User: The target is the Rieske domain of the carnitine monooxygenase oxygenase subunit from Acinetobacter baumannii.

Target sequence: WICVAHSSELAQPNDYITRKVIGENIVIIRGKDSVLRAFYNVCPHRGHELLSGSGKAKNVITCPYHAWTFKLDGSLALARNCDHVESFDKENSSMVPLKVEEYAGFLFI

Starting minibinder: GLSAAEDRRIMSYFMQLNGYIDKVEYRGRPLSKADVADVRSLKRNAKRDFAEPRRLSRIVERLVRRILA

In silico complex, binder last:
């Protein structure tokens, strides 16, 4: 387990932070359900960074490269021009999750 | 809970330990004698400063073993 943040950095729904942890670019988001979720900060489509810095996310995350759109739980909400791809699997095109736990106000991945 | 000052101090311990993990595991760089002494000092300071909960102390011990392995 590696400590990556304090929960005060993600106090409100839709708050997010990004961190580089042991060479990996990570995003942590507090959802509207108040659940903390962590993901690799990489769009599964073409590997573009999804979010930068810290702040308040909208209710969806839109990749700036091809506008693939994800819910804050990491699931794919919209992907243009992918209906013709034989190997396209919407469930396998989500953001890649990481286990995150909160303990004593500290966040661990 | 902990006070805001204690939270910042504890975060400082973890951030310094993360730096050593990054150095050894991601960057593949050896620890100097001074680095090893610093990691052991961080372990002592964290153990002294974590009155409760004991799980934080165990996490620090595991991270130190990982760094010094």
């Amino acid at each position: 387990w590696i400590c990556v943040a304090h929960s005060s950095e993600l106090a409100q729904p839709n708050d997010y932070i990004t961190r580089k942890v042991i060479g990996e670019n990570i995003v942590i988001i507090r959802g509207k359900d108040s659940v903390l979720r962590a993901f690799y900060n990489v769009c599964p489509h073409r590997g573009h960074e999804l979010l930068s810095g810290s702040g308040k996310a909208k209710n969806v995350i839109t990749c700036p490269y091809h506008a693939w759109t994800f819910k804050l739980d990491g699931s794919l909400a919209l992907a243009r021009n992918c209906d013709h791809v034989e190997s396209f699997d919407k469930e396998n095109s989500s953001m890649v999750p990481l286990k995150v736990e909160e303990y004593a106000g500290f966040l661990f991945i | 809970g902990l006070s805001a000052a204690e939270d910042r101090r504890i975060m400082s311990y973890f951030m310094q330990l993360n730096g050593y993990i990054d150095k050894v595991e991601y960057r593949g760089r050896p620890l100097s004698k001074a680095d090893v002494a610093d990691v052991r000092s961080l372990k002592r300071n964290a153990k002294r400063d974590f009155a409760e909960p004991r799980r934080l102390s165990r996490i620090v011990e595991r991270l130190v073993r990982r760094i010094l392995a």

Advisor: Every structure and binding effect discussed here is inferred by computation, not observed in an experiment.

User: What does D7H/M11Q/L56Y do to the starting binder?

Advisor: Predicted affinity decreases sharply. Originally, binder Asp7 hydrogen-bonds to target His6, binder Met11 lies against target Cys3, Ala5, His6 and Phe106, and binder Leu56 meets target Tyr103, Phe106 and Phe108. The candidate has no reliable placement. Added polarity may suit this largely nonpolar surface poorly, but no replacement can be singled out.

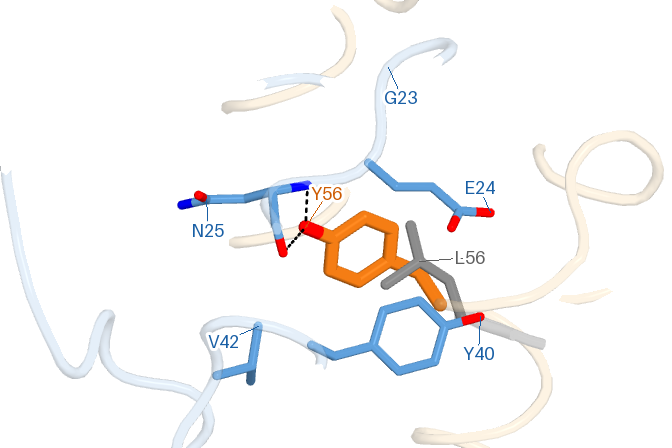
L56Y with the old binder overlaid on the new pose: old side chain gray, new one orange, and target Gly23, Glu24, Asn25, Tyr40 and Val42 blue. In every panel, a dashed line is a polar contact in that particular model; the text counts only contacts that most of the models share.

User: What about Y26N alone?

Advisor: It scores far below the starting design, which remains the baseline. Tyr26, in the binder's first helix, rests against target Ile22 and Gly23. The smaller asparagine may lose useful packing, though the new pose is too uncertain to tell.

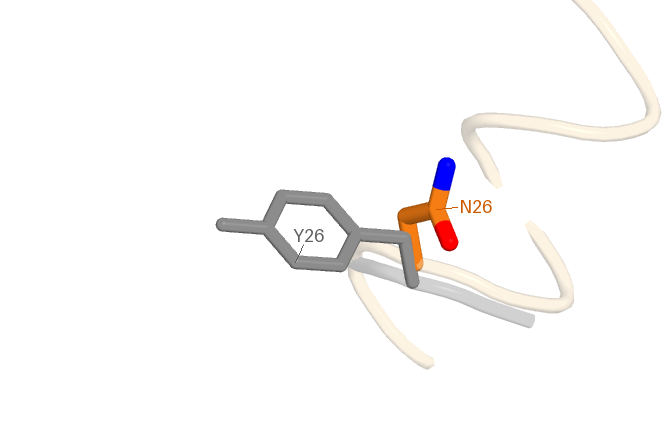
Y26N, with the old binder superimposed on the new pose.

User: How does I21L/Y26N/P53E fare?

Advisor: It is predicted to bind more tightly and becomes the baseline. Binder Leu21 keeps isoleucine's contact with target Ile22 and also reaches target Ile2. Binder Asn26 touches target Ile22 but no longer Gly23. In a binder loop, Glu53 trades proline's packing against target Tyr103 and Ala104 for a hydrogen bond to that tyrosine. Since Y26N alone is unfavorable, its companions apparently compensate, though their shares cannot be separated.

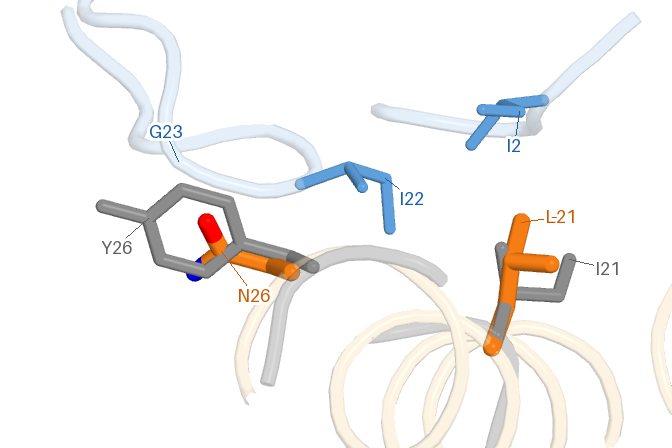
Y26N and I21L beside target Ile2, Ile22 and Gly23.

User: And D7A/N26V/R55M?

Advisor: By the model, this candidate is much less likely to bind. It removes binder Asp7's hydrogen bond to target His6, alters the binder's contact with target Ile22, and removes the salt bridge from Arg55, in the binder's third helix, to target Glu101. Without a trustworthy pose, it is unclear which matters.

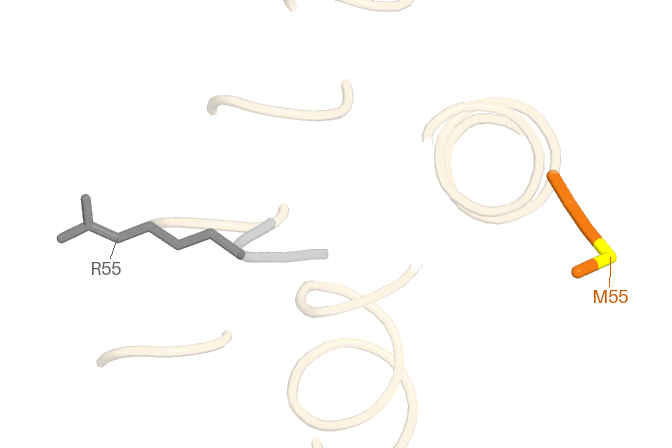
R55M, with the old binder laid over the new pose.

User: What happens with K43R/R54K/R55M?

Advisor: The combination is predicted to be neutral, so the baseline stays. Binder positions 43 and 54 make no lasting target contact before or after. Binder Met55 keeps arginine's contact with target Tyr103 but loses target Trp1 and the Glu101 salt bridge. That bridge therefore looks dispensable, although contacts also shift elsewhere, including a new hydrogen bond from binder Asn26 to the backbone of target Ile22.

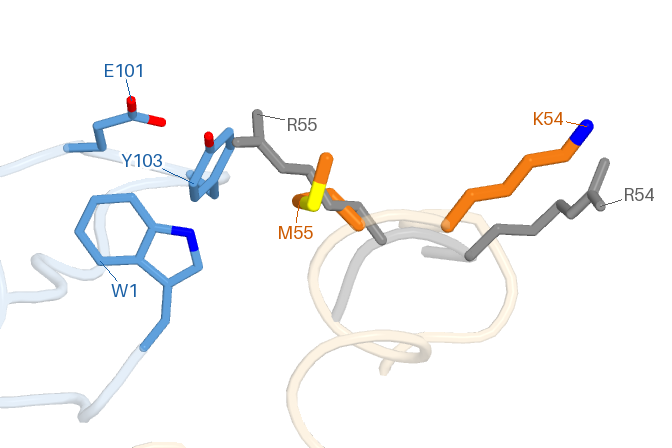
R55M and R54K with target Trp1, Glu101 and Tyr103.

User: What is the effect of R55E/I59W/R66F?

Advisor: It is predicted to be strongly deleterious. Along the binder's third helix, Arg55 pairs with target Glu101, Ile59 sits against target Trp1 and Phe108, and Arg66 grazes target Ile2. Tryptophan may be too bulky for isoleucine's place, but the candidate cannot be positioned reliably, and the other replacements could contribute.

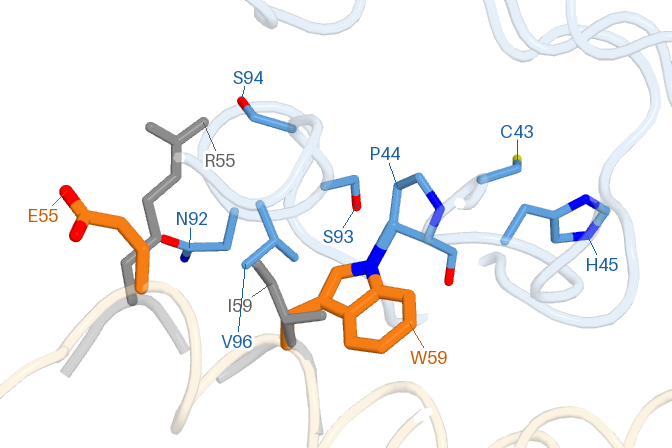
I59W and R55E, old binder overlaid on the new pose, with target Cys43, Pro44, His45, Asn92, Ser93, Ser94 and Val96.

User: How about I10V?

Advisor: Predicted affinity is essentially unchanged, and the baseline keeps Ile10. Valine at this first-helix position still reaches target Phe106, so a smaller branched side chain seems adequate. Elsewhere, binder Glu53 loses its hydrogen bond and binder Arg55 its salt bridge, at no evident net cost.

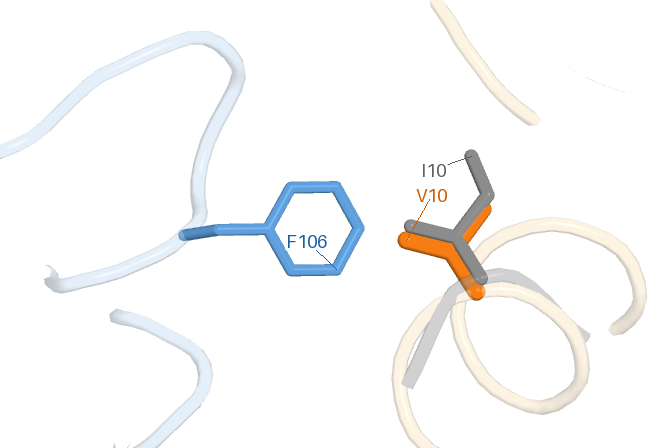
I10V next to target Phe106.

User: What does E25F do?

Advisor: The candidate is predicted to bind far more weakly. Glu25, in the binder's first helix, only brushes target Ile22, and no dependable pose emerges with phenylalanine. So marginal a contact does not explain so large a drop.

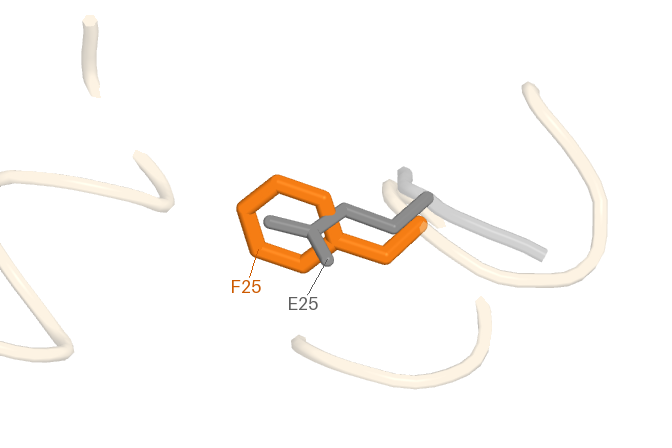
E25F, with the old binder superimposed on the new pose.

User: And I10L/D22W/N26Y?

Advisor: This scores far below the baseline. Beforehand, binder Ile10 touches target Phe106, binder Asp22 skims target Ile22 and Gly23, and binder Asn26 leans on target Ile22. The added rings might crowd this end of the first helix, but the new contacts are unresolved, and the starting binder accommodates Tyr26.

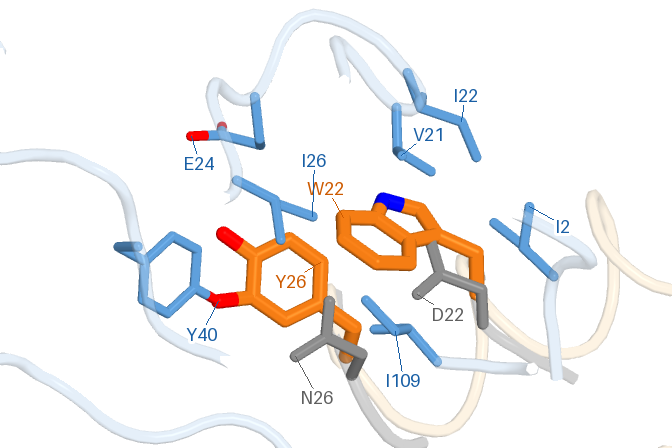
D22W and N26Y, old binder overlaid on the new pose, with target Ile2, Val21, Ile22, Glu24, Ile26, Tyr40 and Ile109.

User: What comes of L21A?

Advisor: Predicted affinity decreases, so leucine stays. Binder Leu21 spans target Ile2 and Ile22, whereas alanine reaches only the latter. Binder Asp22 and Asn26 gain hydrogen bonds to the target backbone at Gly23 and Ile22, respectively, but these apparently cannot make up for the lost hydrophobic packing.

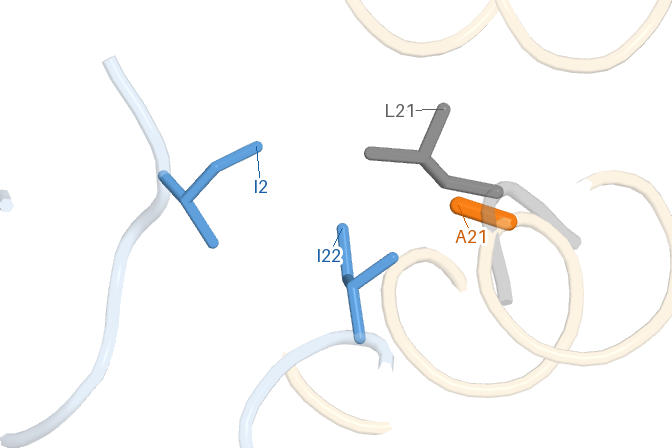
L21A beside target Ile2 and Ile22.

User: How does N18Y/E25W/L56Y compare?

Advisor: The model makes it far less likely to bind, and its placement is uncertain. In the baseline, binder Asn18 hydrogen-bonds to the backbone of target Cys3, binder Glu25 hardly reaches target Ile22, and binder Leu56 nestles among the target's aromatic rings. Larger side chains may disrupt that fit. Both candidates carrying L56Y fare badly, but neither isolates it.

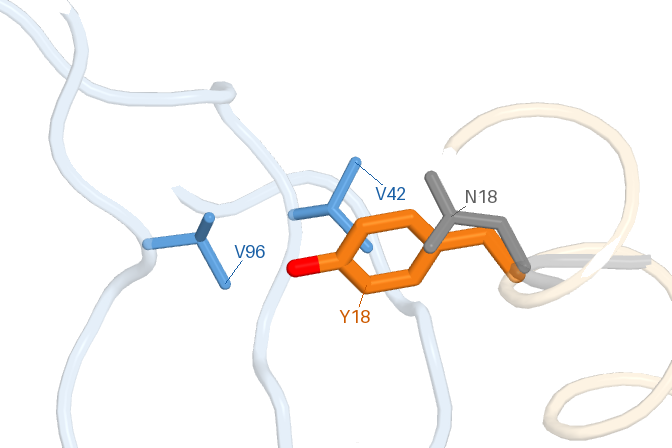
N18Y, old binder overlaid on the new pose, with target Val42 and Val96.

User: What about D7T?

Advisor: This replacement is predicted to be slightly beneficial and joins the baseline. Thr7, in the binder's first helix, still lies against target His6 and Phe106 but lacks aspartate's hydrogen bond to the histidine. An uncharged side chain with a methyl group may sit a little more comfortably beside those rings.

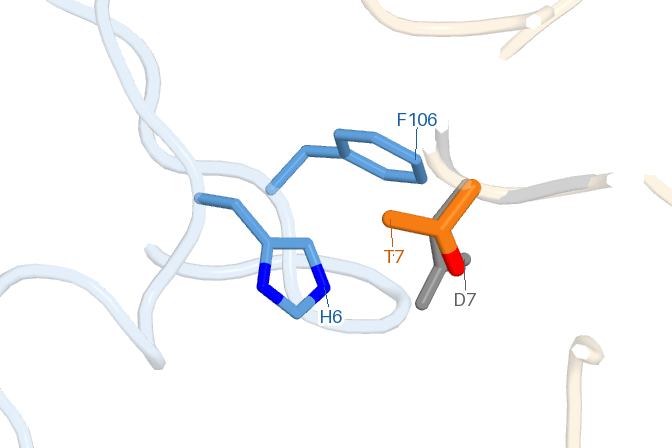
D7T with target His6 and Phe106.

User: And D49A/R54K/R55E?

Advisor: It scores slightly above the baseline and is carried forward. Binder positions 49 and 54 have no persistent target contact in either form. Binder Glu55 gives up arginine's salt bridge to target Glu101 while staying against target Tyr103. Binder Glu53 and Leu56 now reach target Ala104, and binder Ile59 reaches target Tyr103, while binder Met15 leaves target Val4. The extra packing may explain the gain, which cannot be assigned to one replacement.

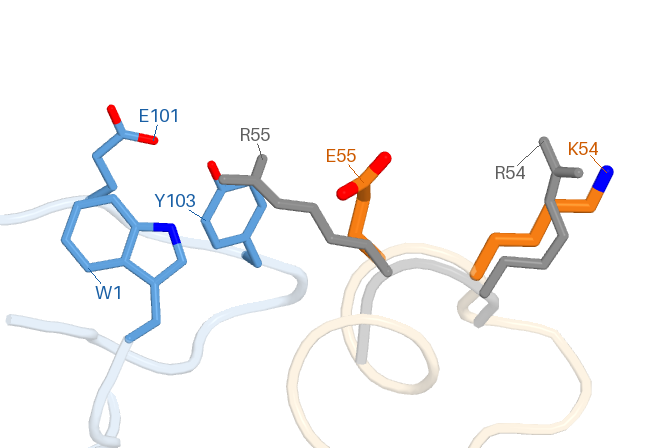
R55E and R54K with target Trp1, Glu101 and Tyr103.

User: What does D35E/K43H/S57Q do?

Advisor: It is predicted to bind more weakly and is not kept. These positions in the binder's second and third helices make no stable target contact before or after. Binder Met15 regains target Val4, but the contacts leave the decline unexplained.

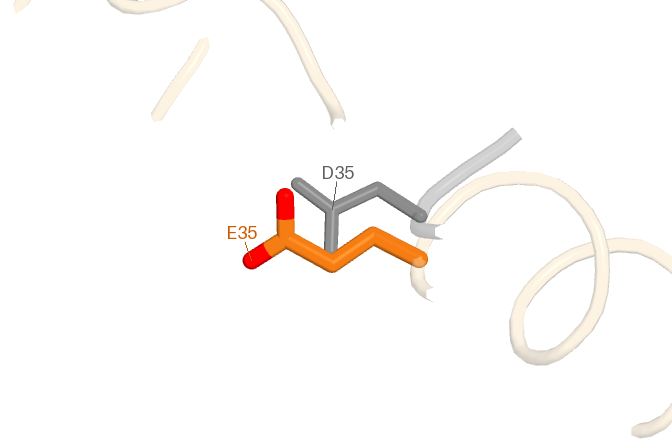
A close-up of D35E in the binder.

User: How does T7E/M15E/A37K fare?

Advisor: It scores about level with the baseline, which stands. Binder Glu7 keeps threonine's packing against target His6 and Phe106 and adds a hydrogen bond to the histidine. Binder Glu15 loses methionine's contact with target Cys3, while binder position 37 stays out of steady contact. The gain and loss may cancel, or each may matter little.

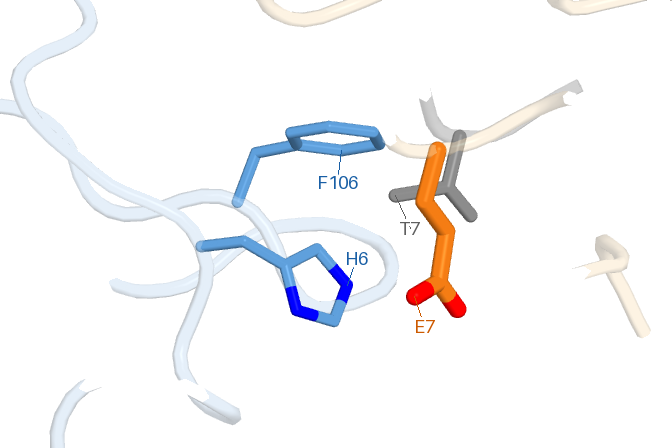
T7E beside target His6 and Phe106.

User: Which design is best overall?

Advisor: The one carrying D7T/I21L/Y26N/D49A/P53E/R54K/R55E. It is predicted to bind far more tightly than the starting binder, with moderate confidence in its modelled interface.

Final sequence: GLSAAETRRIMSYFMQLNGYLDKVENRGRPLSKADVADVRSLKRNAKRAFAEEKELSRIVERLVRRILA

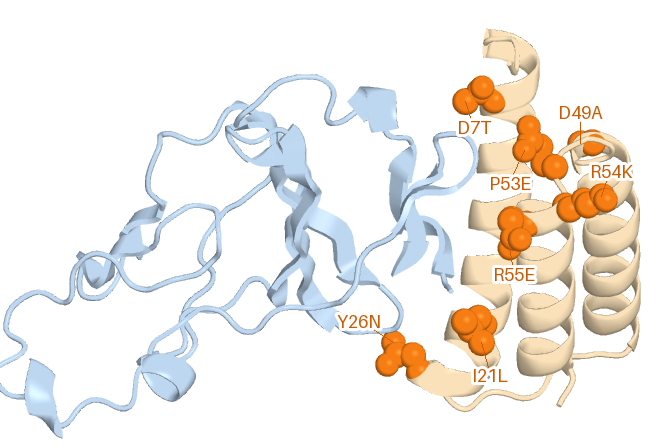
The whole final complex, with the target pale blue, the binder pale orange, and side chains that differ from the start as orange spheres.

User: What does this target want from a binder?

Advisor: The predictions favor mainly hydrophobic packing from the binder's first and third helices. Binder Ile10, Met11, Phe14, Leu56 and Ile59 cover the target surface around Cys3, Tyr103, Phe106 and Phe108, while binder Asn18 hydrogen-bonds to the backbone of target Cys3. Among these binder residues only Ile10 is varied alone, and valine serves about as well.

At binder position 21, the predictions favor leucine over alanine, probably because it spans target Ile2 and Ile22. Threonine has a slight edge over aspartate at binder position 7, and binder Asn26 is favored only alongside I21L/P53E. Binder position 55 can hold arginine, methionine or glutamate in suitable combinations, each touching target Tyr103.

The predictions disfavor trading hydrophobic reach for hydrogen bonds at binder position 21, and suggest caution with new aromatic bulk. Every candidate introducing phenylalanine, tyrosine or tryptophan scores far below its baseline, although only E25F shows that effect in isolation.